A Three-Helix Minibinder and a Bacterial YbaK/Aminoacyl-tRNA Synthetase-Associated Domain

The target is a YbaK/aminoacyl-tRNA synthetase-associated domain-containing protein from Bacteria.

Target sequence: MRVEQVKQHLAKYQLSESIITLDESSASVEEAAKALHIQPEQVAKSLTFSSEEGCIMVLLAGDRKVHNGKFKRTFHTKPHMLSSDQVLAYTNHEVGGVCPFGVNDHVFVYLDRSLQNYDYVYPACGERNNAIKLTPQQLYEISQAIDWVDVAKDQ

Starting binder sequence: DDFDFEDFLQEDPEYVRLLLAFFAARDRLYEKKGITDKAERRRIAAERFREFRKAVRARMKAQKQ

Every structure and every verdict below, better or worse, comes from computation; nothing here has been measured in an experiment.

The first variant carries histidine in place of Phe49. This residue lies in the binder's third helix, where the phenylalanine packs against the target's Glu52, Glu53, Gly54 and His106. The variant is a better predicted binder than the starting design and becomes the running best. His49 keeps all of those packing contacts and adds Tyr90. It also hydrogen-bonds to the backbone of Glu52 and Gly54 and to Tyr90. A likely reason is that histidine is both aromatic and polar, so it can pack as phenylalanine does while also satisfying polar groups that phenylalanine cannot.

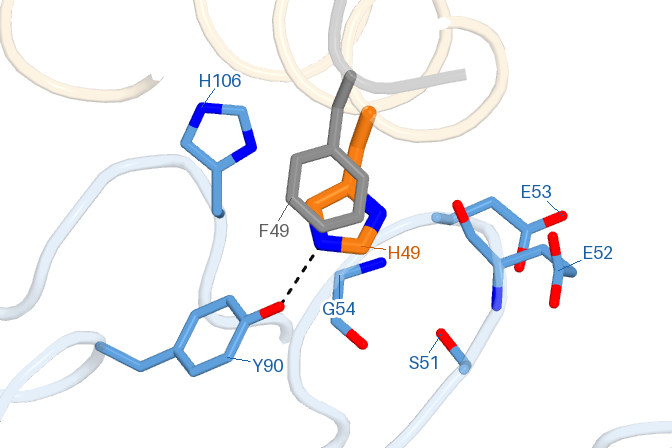
Histidine in place of Phe49 (old side chain gray, new one orange), with the target's Glu52, Glu53, Gly54, Tyr90 and His106 among the residues in blue. In every panel, a dashed line is a polar contact in that particular model; only those that persist from model to model count as bonds in the text.

The next variant combines glutamate in place of Arg26, in the second helix, with lysine in place of Arg53, in the third. Arg26 hydrogen-bonds to the target's His106 and packs on it. Arg53 forms a salt bridge with Glu52, packs on it, and hydrogen-bonds to Ser50 and to the backbone of Ser51. Predicted affinity is essentially unchanged, and the running best stays. Glu26 still packs on His106 but loses the hydrogen bond. Lys53 gives up only the bond to Ser50, probably because it carries the same positive charge toward Glu52. Since the mutations were made together, a small gain from one could hide a small loss from the other.

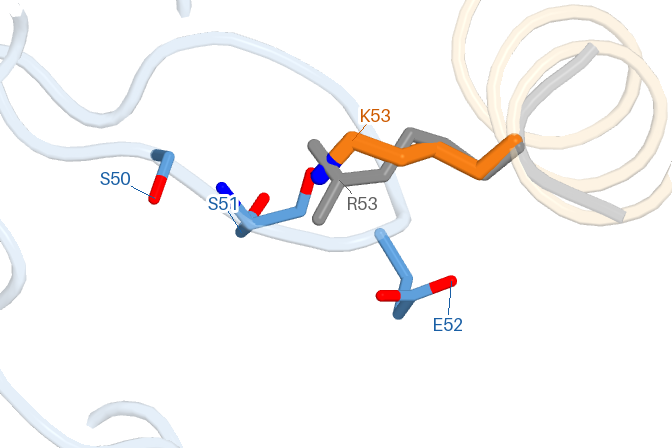
Lysine in place of Arg53, near the target's Ser50, Ser51 and Glu52.

Another variant has histidine in place of Arg42, a third-helix residue that packs on the target's Phe108 and hydrogen-bonds to the backbone of Gln144. It is a poorer predicted binder than the running best, which is kept. His42 still packs on Phe108, and it gains packing on Ile56 and Tyr110 and hydrogen bonds to Glu53 and Tyr110, but the link to Gln144 is gone. Histidine is shorter than arginine, which may be why that link is lost; the new contacts evidently do not make up the difference in the prediction.

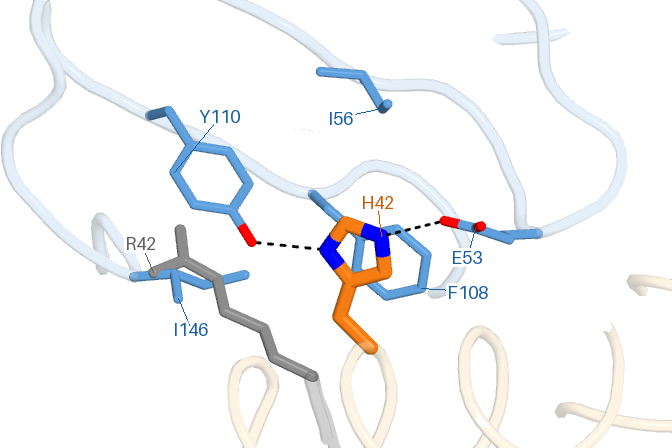
Histidine in place of Arg42, with the target's Glu53, Ile56, Phe108, Tyr110 and Ile146.

Positions 26 and 53 now change again, with leucine in place of Arg26 and alanine in place of Arg53. The contacts at stake are those already described: His106 for Arg26, and Ser50, Ser51 and Glu52 for Arg53. Predicted affinity holds level, so the running best is unchanged. Leu26 has only a marginal contact with His106, and Ala53 only a marginal one with Glu52. His49 also loses its bond to the backbone of Gly54 and its packing on Tyr90 and His106, while Arg42 gains packing on Ile146. So many lost contacts would suggest a penalty, and the contacts do not explain why none appears.

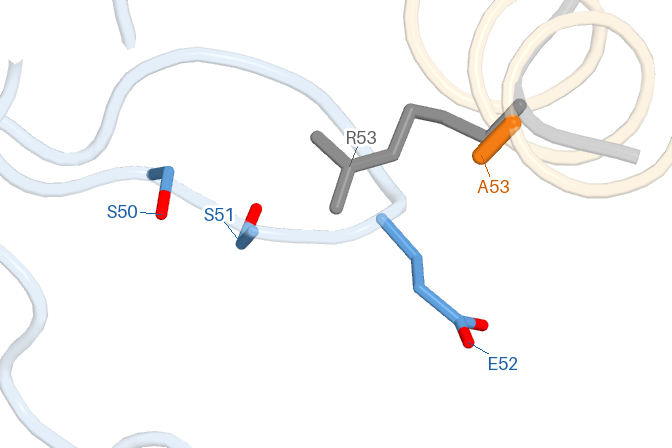
Alanine in place of Arg53, with the target's Ser50, Ser51 and Glu52.

A single mutation follows, glutamine in place of Arg41. This third-helix arginine packs on the target's Asp105 and forms a salt bridge with it. The variant is computed to be neither favorable nor unfavorable, and the running best remains. Gln41 makes no lasting contact with the target. Arg26, however, now packs on Asp105 and forms a salt bridge with it, so a second positive charge nearby may be covering for the one removed.

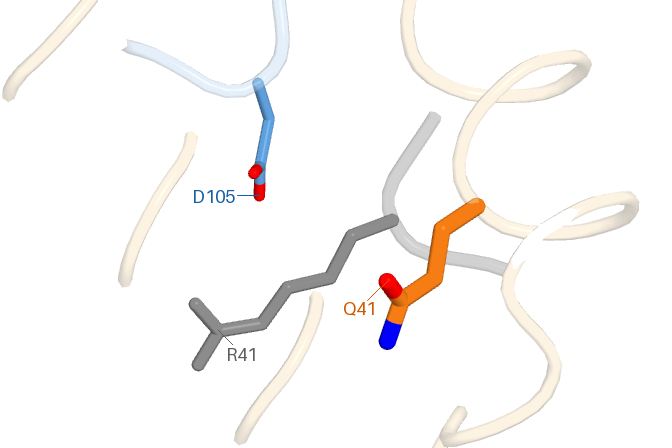
Glutamine in place of Arg41, near the target's Asp105.

The same mutation is then paired with another: glutamine in place of Arg41, and glycine in place of Arg57, toward the end of the third helix. Arg41 again starts with its salt bridge to the target's Asp105, and Arg57 has one with Glu52. Once more the prediction hardly moves, and the running best is kept. Neither new residue holds a steady contact with the target, and Ala45 loses its packing on Asp105 and His106. Arg53 still pairs with Glu52, which may be why the charge at position 57 seems dispensable here.

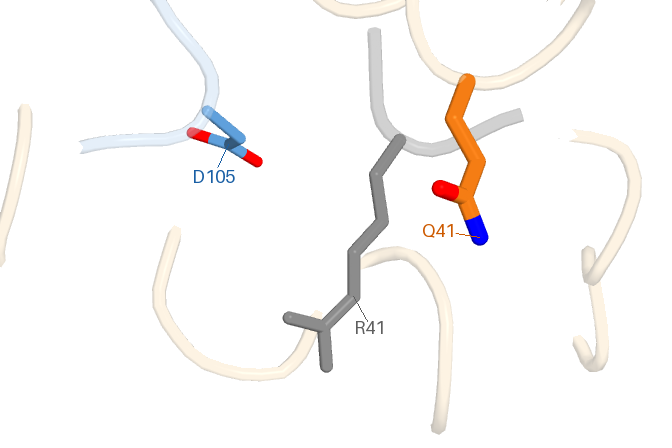
Glutamine in place of Arg41, one of two mutations in this variant, with the target's Asp105.

In the second helix, methionine is placed where Phe23 was. The phenylalanine packs on the target's Ala89, Tyr90 and His106. Predicted affinity is about the same, so the running best does not change. Met23 keeps only the packing on His106, while the binder's Tyr15 gains a hydrogen bond to Tyr90. Methionine is also large and hydrophobic, which probably lets it stand in for the aromatic ring.

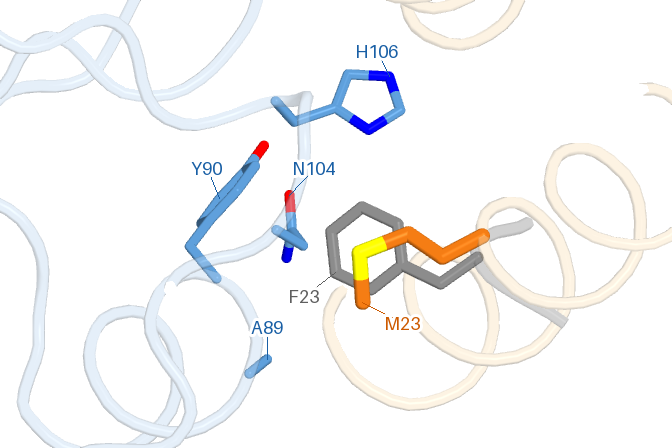
Methionine in place of Phe23, with the target's Ala89, Tyr90, Asn104 and His106.

Position 42 is tested again, this time with glutamine in place of Arg42, whose contacts are packing on the target's Phe108 and a hydrogen bond to the backbone of Gln144. The variant comes out level with the running best, which stays. Gln42 still packs on Phe108, adds Asp105, and hydrogen-bonds to the backbone of Asp105 and Val107. Glutamine thus loses the positive charge but keeps a bond to the target's backbone, as His42 did not, and this may be what separates the two outcomes.

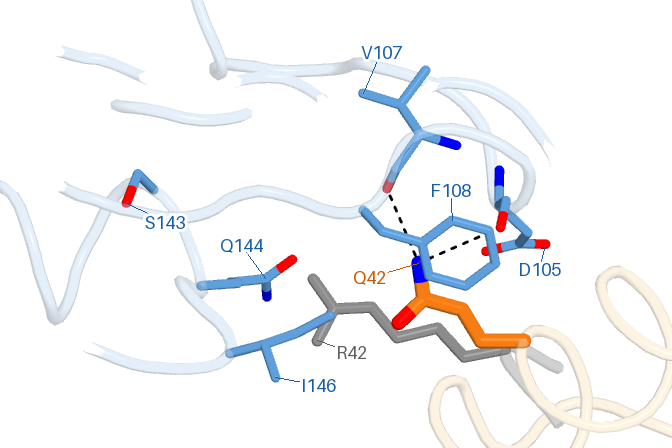
Glutamine in place of Arg42, with the target's Asp105, Val107, Phe108 and Gln144 among the residues drawn.

The next variant puts lysine in place of His49, the residue that packs on the target's Glu52, Glu53, Gly54, Tyr90 and His106 and hydrogen-bonds to Tyr90 and to the backbone of Glu52 and Gly54. Predicted affinity falls sharply, and the running best is retained. The model no longer places the binder on the target with any confidence, so there are no new contacts to interpret. Two glutamates nearby might seem to invite a positive charge, but lysine has no aromatic ring, and charge alone apparently cannot replace what histidine does here.

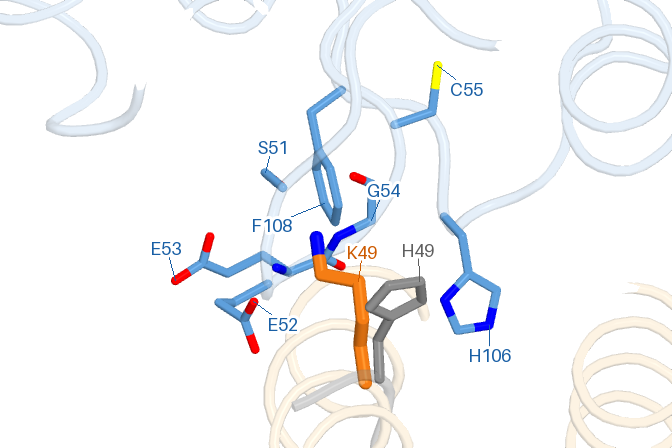
Lysine in place of His49, with the target's Glu52, Glu53, Gly54 and His106 among the residues drawn.

Two mutations come together here: methionine in place of Glu6, in the first helix, and threonine in place of His49. Glu6 hydrogen-bonds to the target's Ser50 and packs on His80, though it sits close to Glu52, which has the same charge. His49 has the contacts just listed. The pair makes a poorer predicted binder, and the running best stands. Met6 packs on Ser50, Ser51, Glu52 and His80, whereas Thr49 reaches only Glu52. The whole binder also shifts: Asp7 gains a salt bridge with Lys78, while Gln10 loses its bond to the backbone of Met81. The small threonine cannot fill histidine's place, which is a plausible cause, but the variant does not separate the two mutations.

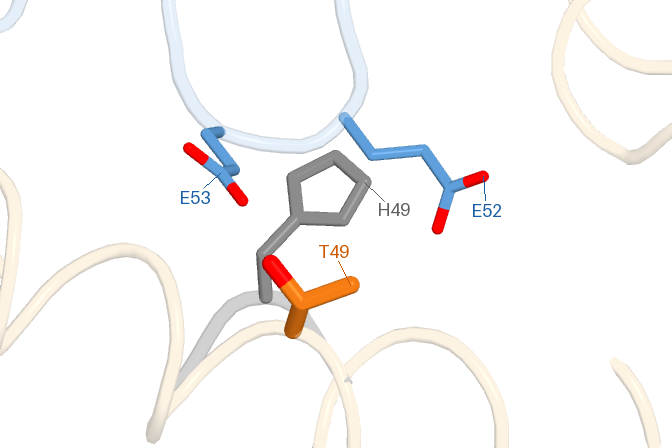
Threonine in place of His49, one of two mutations in this variant, with the target's Glu52 and Glu53.

Another pair joins histidine in place of Arg42 with methionine in place of Arg53. The first arginine packs on the target's Phe108 and bonds to the backbone of Gln144; the second pairs with Glu52 and hydrogen-bonds to Ser50 and the backbone of Ser51. The combination is computed to be strongly unfavorable, and the running best is kept. His42 packs on Asp105 and Phe108 without a hydrogen bond, Met53 packs on Glu52 without a salt bridge, and Glu6 loses its bond to Ser50. Losing polar contacts at both positions may add up, since histidine at 42 is already unfavorable alone; the share due to Met53 is unknown.

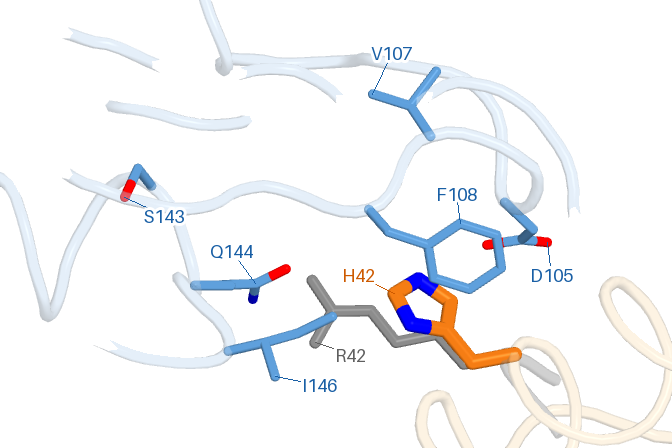
Histidine in place of Arg42, one of two mutations in this variant, with the target's Asp105, Val107, Phe108 and Gln144 among the residues drawn.

The second helix now takes two mutations, leucine in place of Val16 and threonine in place of Arg26. Val16 packs on the target's Asp85, and Arg26 packs on His106 and hydrogen-bonds to it. Predicted affinity rises, and this variant becomes the running best, with His49 carried along. Leu16 still packs on Asp85, and Thr26 still packs on His106 but without the hydrogen bond. Elsewhere, Phe3 gains packing on His80, Tyr30 on Asp105 and Arg42 on Ile146, while Tyr15 loses Gln86, Ala45 loses Asp105 and His49 loses its packing on Tyr90. The contacts at the two mutated positions do not account for the gain, and it cannot be assigned to either one.

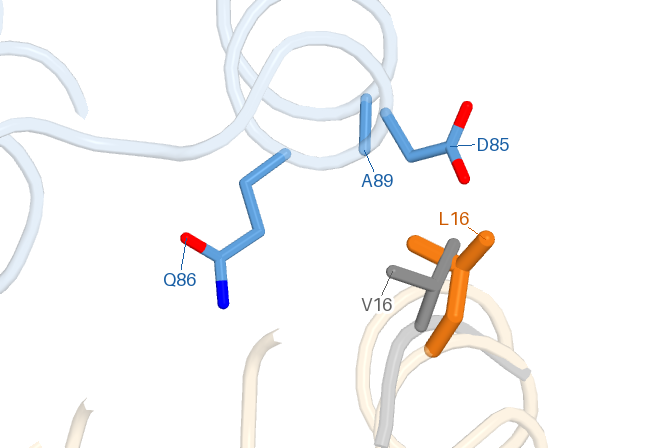
Leucine in place of Val16, one of two mutations in this variant, with the target's Asp85, Gln86 and Ala89.

On this new background, glutamate goes in place of Asp7, a first-helix residue that hydrogen-bonds to the target's His80. The prediction is essentially unmoved, and so is the running best. Glu7 has the same charge but makes no lasting contact. Phe3 and Glu6 also pack on His80, so the bond from position 7 may simply add little.

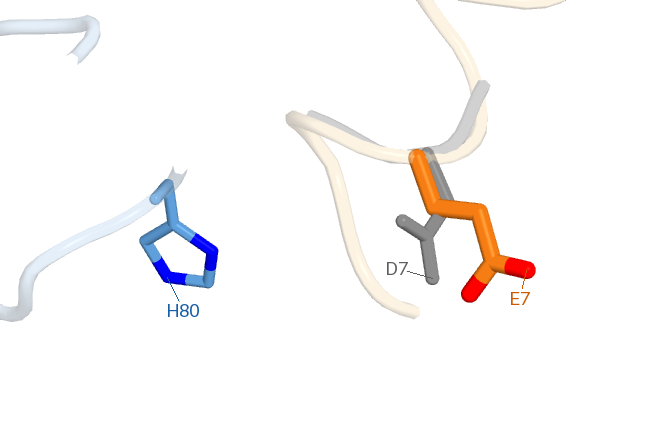
Glutamate in place of Asp7, near the target's His80.

The following variant has aspartate in place of Glu6 and leucine in place of Tyr30, at the end of the second helix. Glu6 bonds to the target's Ser50, packs on His80 and lies near the like-charged Glu52; Tyr30 packs on Asp105. Taken together, the mutations leave predicted affinity about where it was, and the running best remains. Asp6 keeps both the bond to Ser50 and the packing on His80, and its shorter side chain is no longer close to Glu52. Leu30 has only a slight contact with Asp105. Aspartate seems able to do glutamate's work here, though the pairing leaves some doubt.

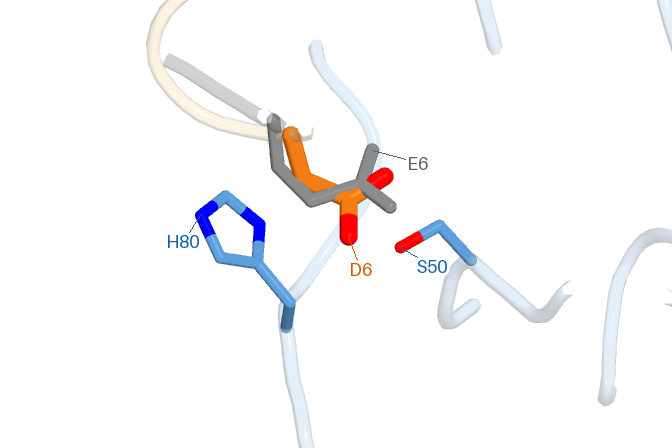
Aspartate in place of Glu6, one of two mutations in this variant, with the target's Ser50 and His80.

Next comes lysine in place of Leu20, a second-helix residue that packs on the target's Ala89. The variant is on a par with the running best, which is not replaced. Lys20 packs on Ala89 as well, probably through the long hydrocarbon part of its side chain.

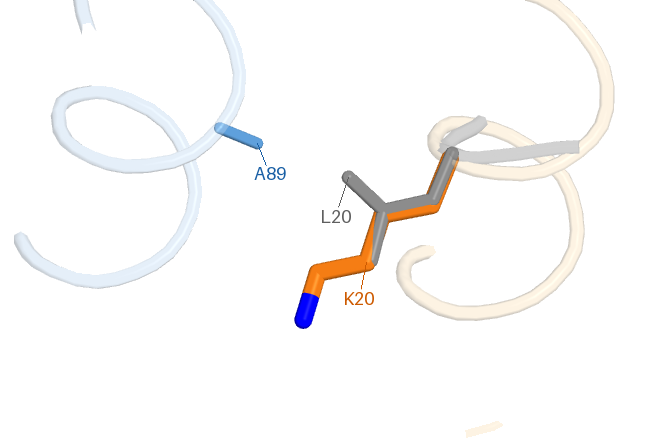
Lysine in place of Leu20, near the target's Ala89.

One helical turn is a short distance, and next to Leu20 sits Leu19, which packs on the target's Tyr90 and is here replaced by phenylalanine. This is a poorer predicted binder, and the running best is kept. Phe19 still packs on Tyr90, Gln10 gains a hydrogen bond to Gln86, and His49 regains packing on Tyr90, while Asp7 loses its bond to His80. The contacts do not explain the fall; the larger ring may fit less well in this spot.

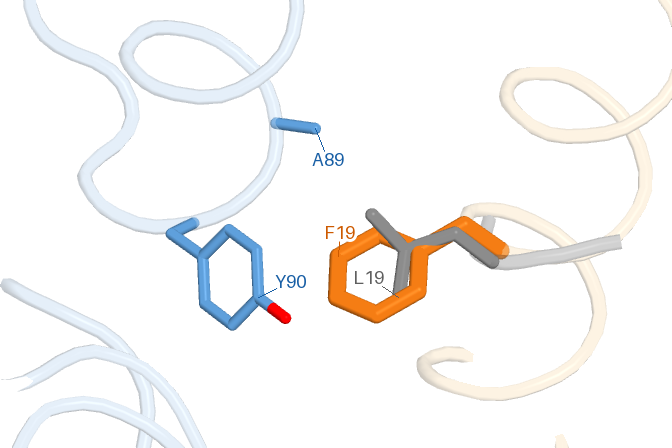
Phenylalanine in place of Leu19, with the target's Ala89 and Tyr90.

The best design overall is therefore the one with leucine at 16, threonine at 26 and histidine at 49, and it is predicted to bind far better than the starting design.

Final binder sequence: DDFDFEDFLQEDPEYLRLLLAFFAATDRLYEKKGITDKAERRRIAAERHREFRKAVRARMKAQKQ

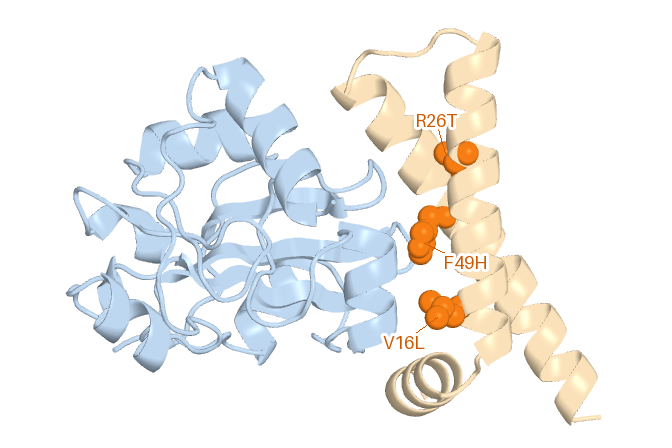
The whole final complex, with the target in pale blue, the binder in pale orange and the side chains that differ from the starting design as orange spheres.

Taken together, the predictions favor a binder that meets this target with a few demanding positions and many tolerant ones. Position 49 matters most clearly. It faces Glu52, Glu53, Gly54 and Tyr90 of the target, and it favors a side chain that is both aromatic and polar: histidine is predicted to beat phenylalanine, lysine is much worse, and threonine is worse in a variant that also changed position 6. Position 42, beside Phe108, favors a side chain that can pack and also hydrogen-bond to the target's backbone. Arginine and glutamine both serve, while histidine is best avoided. Position 19, against Tyr90, favors leucine over the bulkier phenylalanine.

The target's acidic residues, Glu52, Glu53 and Asp105, suit the positive charges of the binder's third helix, but not every charge is needed. Arg41 can become glutamine at no predicted cost, and position 57 seems similarly forgiving. Position 53 tolerates lysine or alanine in paired variants, yet methionine there belongs to a much poorer pair, so arginine is the cautious choice. Leucine at 16 with threonine at 26 is favored as a pair, with the credit unresolved. Position 23 accepts phenylalanine or methionine, position 20 leucine or lysine, and position 7 either acid. Position 6 appears to accept either acid too, while methionine there remains untested on its own.